# Reshaping a minibinder against a HEPN domain protein

An exposed valine sits in a loop of this target, a HEPN domain protein from the Terrabacteria group, followed by a pair of prolines and a lysine. The starting design, a 64-residue minibinder, gathered aromatic side chains around it. Every structure and outcome here was computed, and none was measured.

Target sequence: MGEQYRGFLYAAYKDKLTVEALLPDAETHSESIAFHSQQMAEKVMKEVFVQNAVVPPKTHAVDDLLAAASEKGWVKASSEAVQAAHSLSMHAVVARYAECPDITRGEALQAVAHANVIADMVGASGYDVVRIESDIHLLRQEGDASKPDSDSDPKGSCGV

Starting binder: PNEIFRFMVELLYESDDYSEDDFDEFQEFFEESGGELSLSDPEFLEYLEENFPDFAELLEERFA

A model of the two together, with the target as the first chain:
């Protein structure tokens, strides 16, 4: 078996590539985009712990990771980064419940933007990071009419 | 040394058999060894065999 372990930053890079591949059809892939954006940010944060020779805590909550890293003085978290971390942590919870309503294309793109806020904050703190190139094909299919008849009445909220 | 630490973290994360207590114990061993891990160090090899026997072979394949 010749499989190599490459750390959290490489795993985050794979999440980035997944999101970038799905972005041209963000409406269809909204849940996957949000999930992998959250996963990228989580792994970028866990790499900060490893770079400081600390085993990262086993959590999916980006806001908990940010709080811990900020308390240690490893990163400087702006209010924007804190808000992004909270939002991403909600995506991790919602995406794991099969009964939750689908998220919108706008919410998926927001998850991308929030993941990049985390990556940019970590990069500004002096660490190697990855980020999602969200403008690659975000606008490419502007000519198709993707204005849905969204009259739907999804009252089945997961509740929180 | 840093590469071995990083690989240990990955192995711990991929295994369902280890808890946060195991993470803390490894962290303490790493710090007591001066922040350097070596497959040439008999104390580290003994630590692996006693606490993470499944990892010892993987480490030797990766770094030997």
């Amino acid at each position: 078996m010749g499989e190599q372990y490459r750390g959290f930053l490489y795993a985050a890079y794979k999440d980035k590539l997944t999101v970038e591949a799905l972005l041209p059809d963000a409406e269809t892939h909204s849940e996957s985009i949000a999930f992998h954006s959250q996963q990228m940010a989580e792994k970028v944060m866990k790499e900060v712990f490893v770079q400081n020779a600390v085993v990262p805590p086993k959590t999916h909550a980006v806001d908990d990771l940010l709080a811990a890293a900020s308390e240690k003085g490893w990163v400087k978290a702006s209010s924007e980064a804190v808000q992004a971390a909270h939002s991403l942590s909600m995506h991790a919870v919602v995406a794991r419940y099969a009964e939750c309503p689908d998220i919108t294309r706008g919410e998926a793109l927001q998850a991308v933007a929030h993941a990049n806020v985390i990556a940019d904050m970590v990069g500004a703190s002096g660490y190697d990071v990855v980020r999602i190139e969200s403008d690659i094909h975000l606008l490419r299919q502007e000519g198709d009419a993707s204005k849905p008849d969204s009259d739907s009445d999804p009252k089945g909220s997961c509740g929180v | 040394p840093n590469e071995i630490f990083r690989f240990m973290v990955e192995l711990l994360y991929e295994s369902d058999d280890y808890s946060e207590d195991d993470f803390d114990e490894f962290q303490e061993f790493f710090e007591e060894s001066g922040g350097e891990l070596s497959l040439s160090d008999p104390e580290f090899l003994e630590y692996l065999e006693e606490n993470f026997p499944d990892f010892a072979e993987l480490l030797e394949e990766r770094f030997a």

The valine is V55, in the loop running from A53 to K58. Binder F5, V9, F23 and F26 packed against it, while binder Y13 and Q27 hydrogen-bonded to the loop's backbone. Nearby, binder R6 formed a salt bridge with target E47. A script chose the replacements, and each variant was compared with the template, the best design up to that point.

## L11P+F26M

With L11P+F26M, predicted affinity was far lower, and the starting design remained the template. No reliable pose emerged. Binder L11 had made no lasting contact, but proline in helix 1 could disrupt the fold, while methionine removed a ring that had rested on target V55. Either could have been responsible.

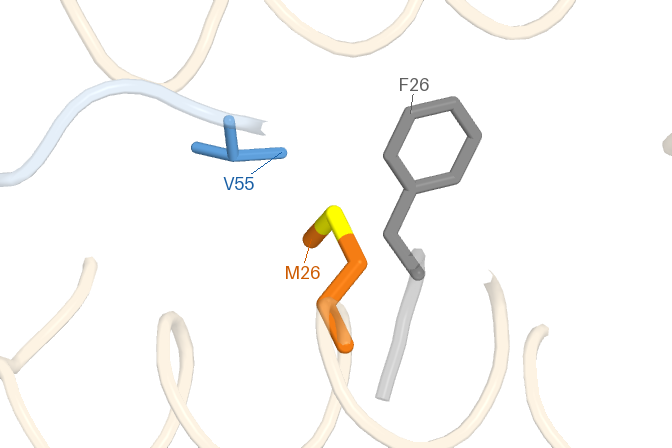
Binder F26M beside target V55, with the old side chain gray, the new one orange and the target blue. The close-ups each come from a single predicted structure, whose polar contacts are dashed; the text goes by what most predictions agree on, which may be fewer bonds.

## Y47F

Y47F was predicted to be helpful and became the template. Neither ring at this position in binder helix 3 held a contact with the target, so the interface offered no explanation. Dropping the hydroxyl may have suited the binder's own packing.

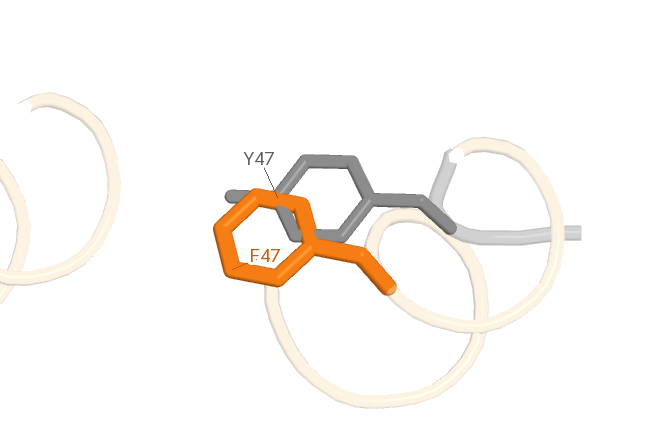
Binder Y47F, with no target residue near enough to draw.

## E32S

Computed binding went up with E32S, which was carried forward alongside Y47F. This position in binder helix 2 stayed off the interface before and after. Removing a charge from a very acidic binder might have eased internal repulsion, though the contacts cannot establish that.

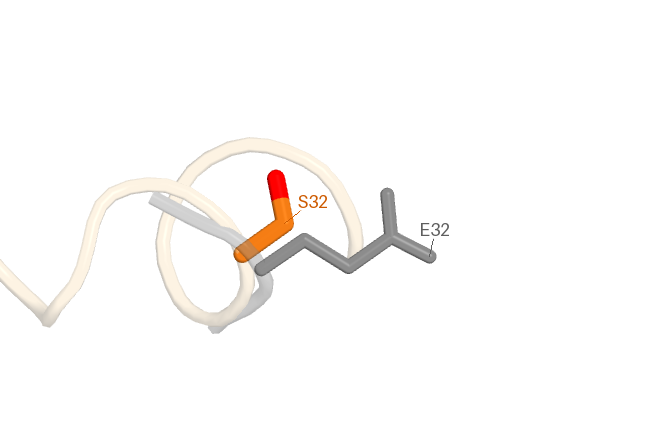
Binder E32S, with no target residue in drawing range.

## P1A+Y18Q

P1A+Y18Q was much less likely to bind, by the model, and was discarded. The binder's terminal proline had packed against target Q51 and A53, a contact alanine did not sustain. Binder Y18 had hydrogen-bonded through its backbone to target K58, which glutamine only grazed, and binder E20 lost its bond to the K58 backbone too. Both ends of the target loop were affected, so neither replacement could be singled out.

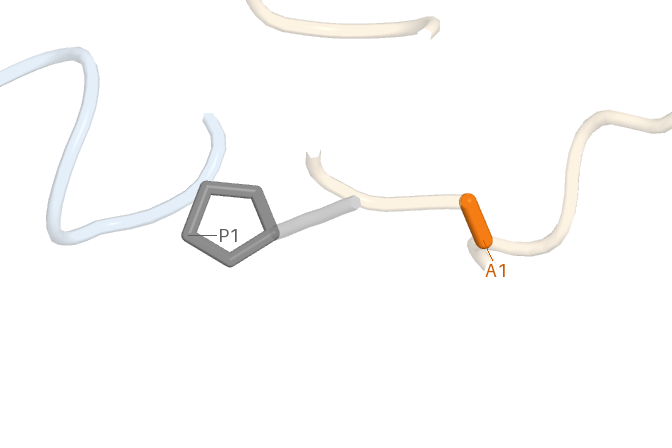
Binder P1A, with the old binder laid onto the new pose and no target residue close enough to show.

## E3Y+F23I

Predicted affinity decreased with E3Y+F23I, leaving the template unchanged. The new tyrosine in helix 1 merely brushed target Y5. In helix 2, isoleucine still packed on target V55 and K58, but the binder's backbone bonding to K58 shifted from Y18 to L12 and S15. A smaller, branched side chain may have filled the space less well, although it was not tested alone.

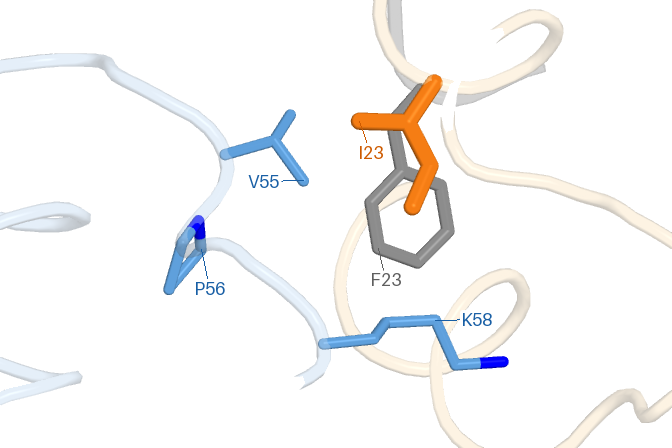
Binder F23I beside target V55, P56 and K58.

## R6Y

R6Y was predicted to be very harmful and was dropped. From binder helix 1, arginine had packed on target Y5 and V50 and paired with E47. Tyrosine kept only the V50 contact. The likely lesson was that this spot suits a long side chain ending in a positive charge, which a neutral ring cannot imitate.

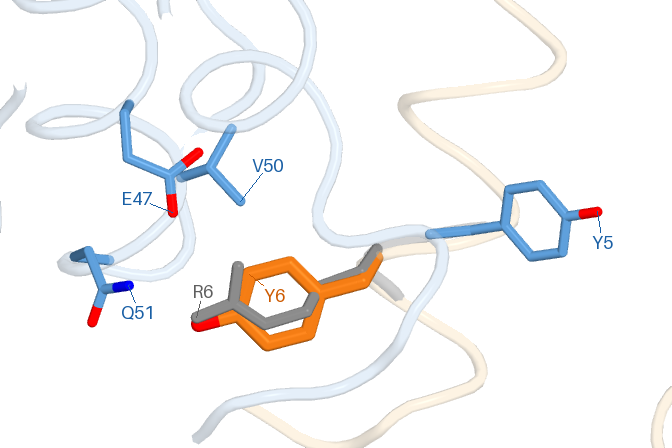
Binder R6Y among target Y5, E47, V50 and Q51.

## E20M+F30E

Computed binding fell sharply for E20M+F30E, so the template stood. Both positions lie in binder helix 2. Methionine gave up the glutamate's packing and backbone hydrogen bond at target K58, and the Y18 bond again gave way to bonds from binder L12 and S15. At position 30, glutamate scarcely reached target A53, which phenylalanine had covered. Each side chain plausibly had the wrong polarity for its partner.

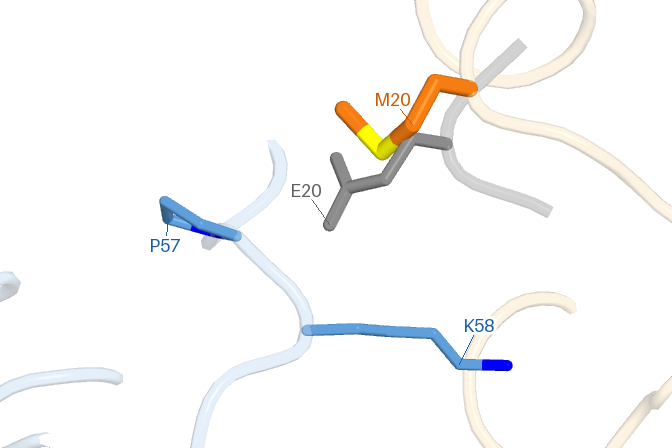
Binder E20M near target P57 and K58.

## R6L+E20Y

For R6L+E20Y, predicted affinity was much lower, and neither replacement was kept. Leucine packed on target Y5 but lost V50 and the E47 salt bridge, whereas tyrosine preserved both the packing and the backbone hydrogen bond at target K58. Binder P1 also let go of A53, and Y18 of K58. Given R6Y, suspicion fell on the missing arginine, without clearing E20Y.

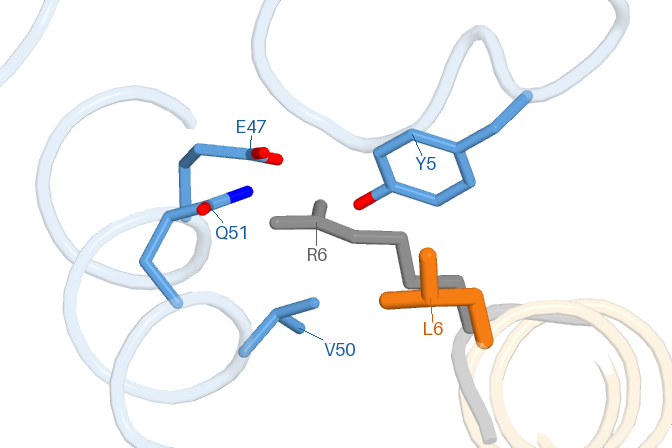
Binder R6L with target Y5, E47, V50 and Q51.

## Y13F+F23E

The model made Y13F+F23E less likely to bind, and it was set aside. Phenylalanine at binder position 13 still packed on target F8, K46 and P56 and added K58, but without a hydroxyl it could not hydrogen-bond to the backbone of P56 and P57. E23 stayed against V55 and gained a salt bridge with K58, while binder E20 lost its bond there. The new charge pair apparently did not make up for what was surrendered.

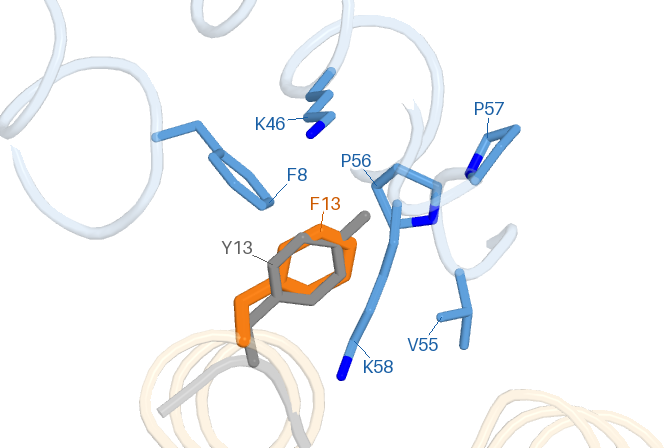
Binder Y13F among target F8, K46, V55, P56, P57 and K58.

## E10D+E20Q

Predicted affinity increased with E10D+E20Q, and this variant became the template. Binder position 10, in helix 1, only skimmed the region around target Y5 with either acid. Glutamine at 20 kept the hydrogen bond to the K58 backbone, though not the packing, and binder V9 picked up target V55. That bond evidently needed no charge, but the gain belonged to the pair.

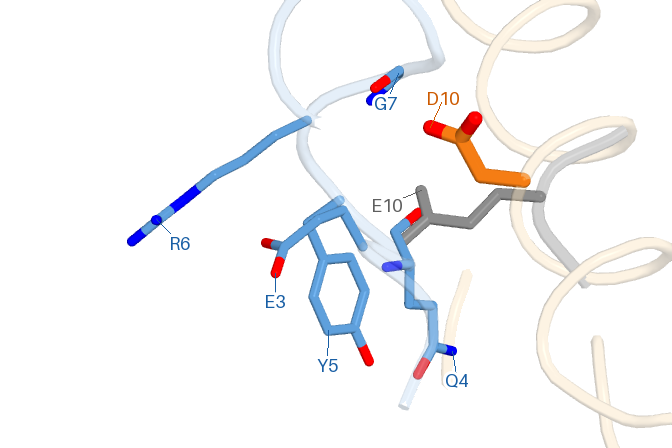
Binder E10D beside target E3, Q4, Y5, R6 and G7.

## E14D+Q20E

E14D+Q20E sent computed binding down and was not retained. Neither acid at binder position 14 held a contact in these models. Restored E20 kept the backbone bond and added packing on target P57 and K58, so lost contacts did not explain the decline. Glutamine may be preferable at 20, or aspartate may have weakened helix 1.

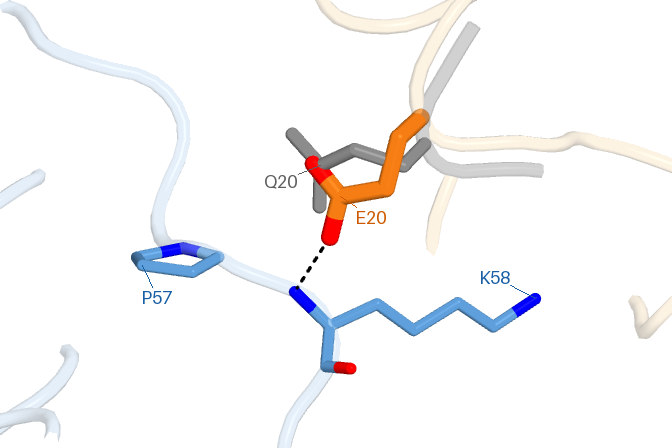
Binder Q20E next to target P57 and K58.

## F26I

On its own, F26I lowered predicted affinity greatly, and the template was unchanged. Phenylalanine had reached from binder helix 2 to pack on target V55, whereas isoleucine hardly met it. Hydrophobicity alone seemed insufficient: the ring's reach and breadth probably mattered, a reading also compatible with the variant containing F26M.

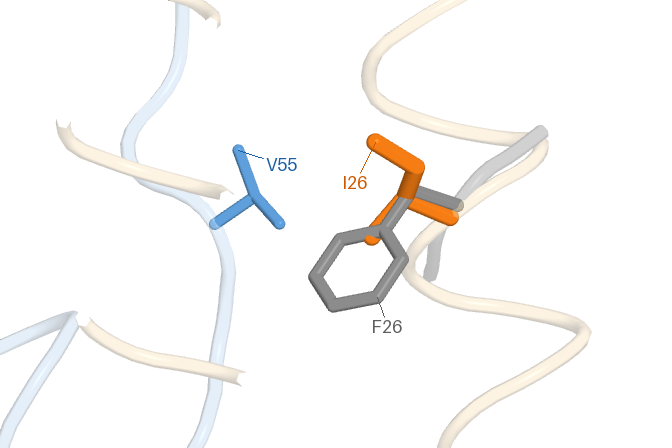
Binder F26I facing target V55.

## F7Y

F7Y was predicted to be harmless but brought no gain, so it was not adopted. In binder helix 1, phenylalanine had packed on target Y5, while tyrosine only brushed target R6. That packing therefore looked dispensable.

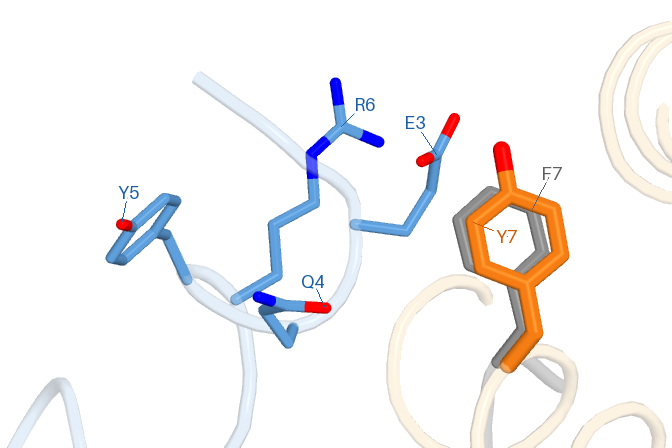
Binder F7Y near target E3, Q4, Y5 and R6.

## R6I+Q20E

Predicted affinity was lower for R6I+Q20E, and the template stayed. Isoleucine settled on target Y5 in place of arginine's contacts with E47 and V50, and E20 again added packing on P57 and K58. Binder P1 lost target A53, and V9 lost F8. The causes could not be separated, but every replacement of binder R6 had now removed the salt bridge and accompanied a predicted loss.

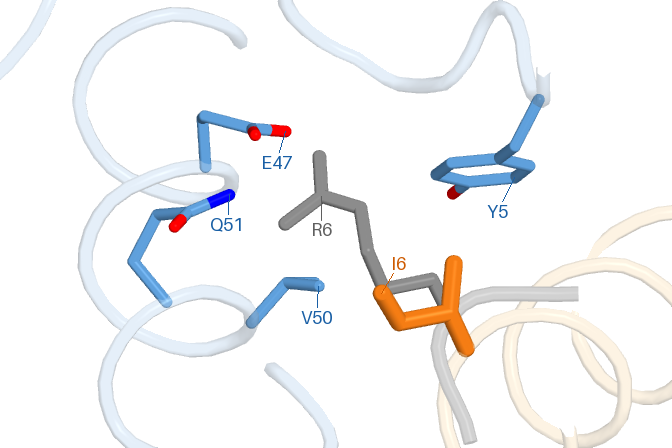
Binder R6I with target Y5, E47, V50 and Q51.

## E61D

Computed binding held level with E61D, which was not carried forward. The replacement shortened an acid in binder helix 4, and neither form engaged the target.

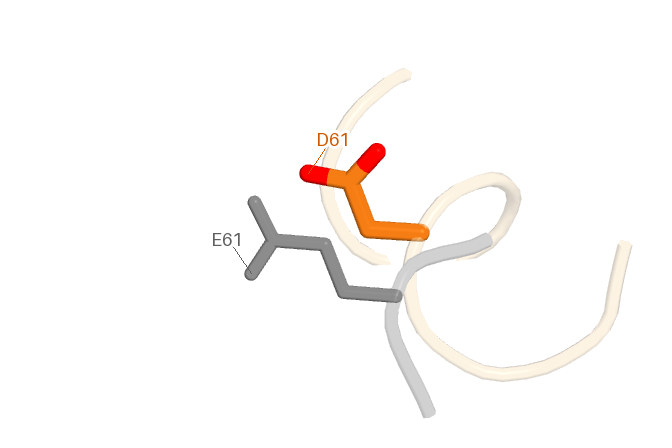
Binder E61D, with no target residue close enough to draw.

## D54P

With D54P, the binder was about as likely to bind, by the model, and the template was kept. This helix 4 position made no lasting target contact either way. Proline was perhaps tolerated because it fell near the start of the helix.

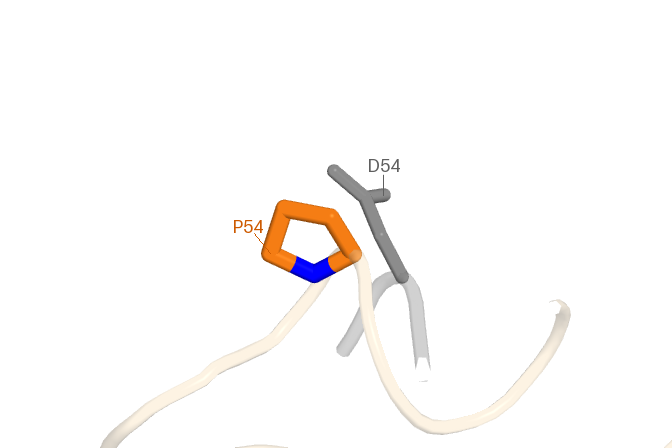
Binder D54P, with no target residue within drawing distance.

## E36Q

E36Q left predicted affinity essentially unchanged and was passed over. Both side chains sat in a binder loop off the interface. Removing an acid was thus not automatically useful, whatever had helped with E32S.

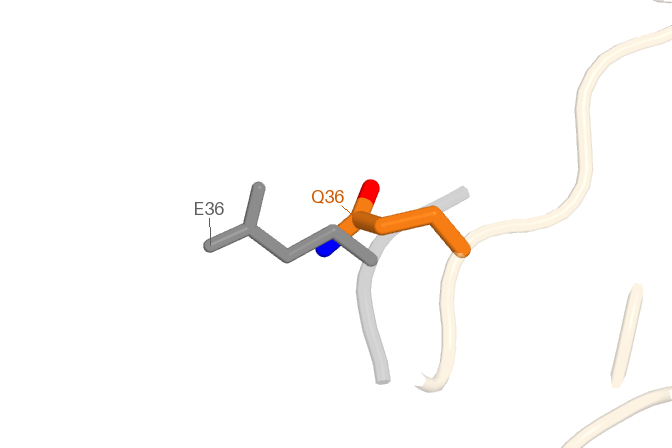
Binder E36Q, with no target residue nearby to show.

## S19G

S19G was predicted to be neutral, and the template remained. Serine and glycine, in the loop before binder helix 2, each only grazed target K58, so the hydroxyl apparently contributed little.

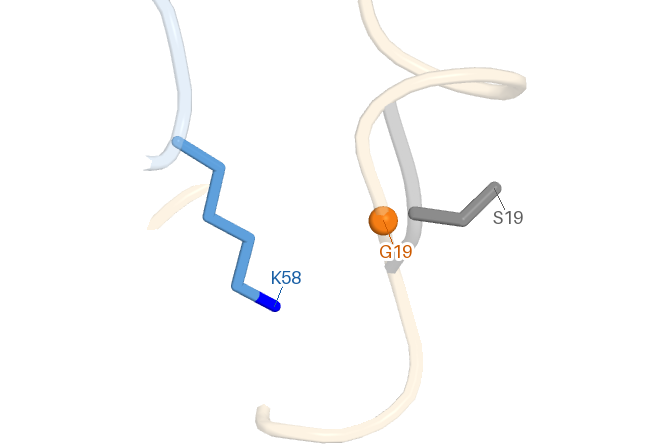
Binder S19G beside target K58.

## The final design

The best design carried E10D+E20Q+E32S+Y47F. Its predicted affinity was far higher than that of the start, and its interface was modelled with confidence.

Final binder: PNEIFRFMVDLLYESDDYSQDDFDEFQEFFESSGGELSLSDPEFLEFLEENFPDFAELLEERFA

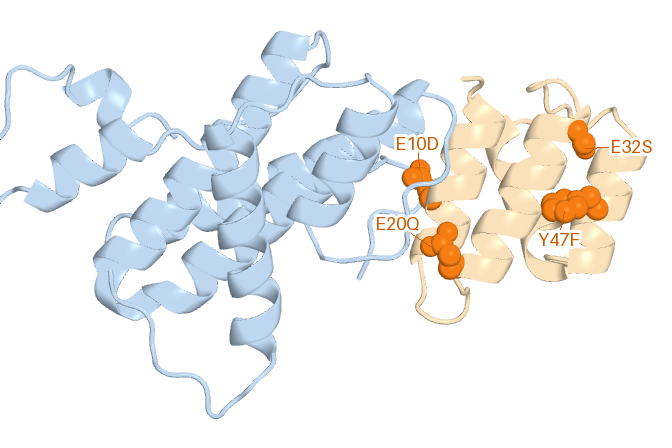
The whole final complex, with the target pale blue, the binder pale orange and side chains that differ from the start as orange spheres.

## What this target wants

The predictions favored hydrophobic cover over the target loop, with binder F5, V9, F23 and F26 around V55, and P1 and F30 against A53. The case for an aromatic ring was clearest at 26. They also favored arginine at binder position 6, pairing with target E47 while lying on V50.

The loop's backbone was met by polar groups: the hydroxyl of binder Y13 at P56 and P57, Q27 at A53 and V55, and Q20 at K58, which also bonded to the backbone of binder D16 and Y18. Support here was less direct, since positions 13, 18 and 20 changed only in pairs, and Q27 was never replaced.

The predicted gains came at the edge of the interface or away from it, with the core left intact. Above all, the predictions favored avoiding a neutral residue at binder position 6 or a smaller side chain at 26, and, more tentatively, acids in place of F23 or F30.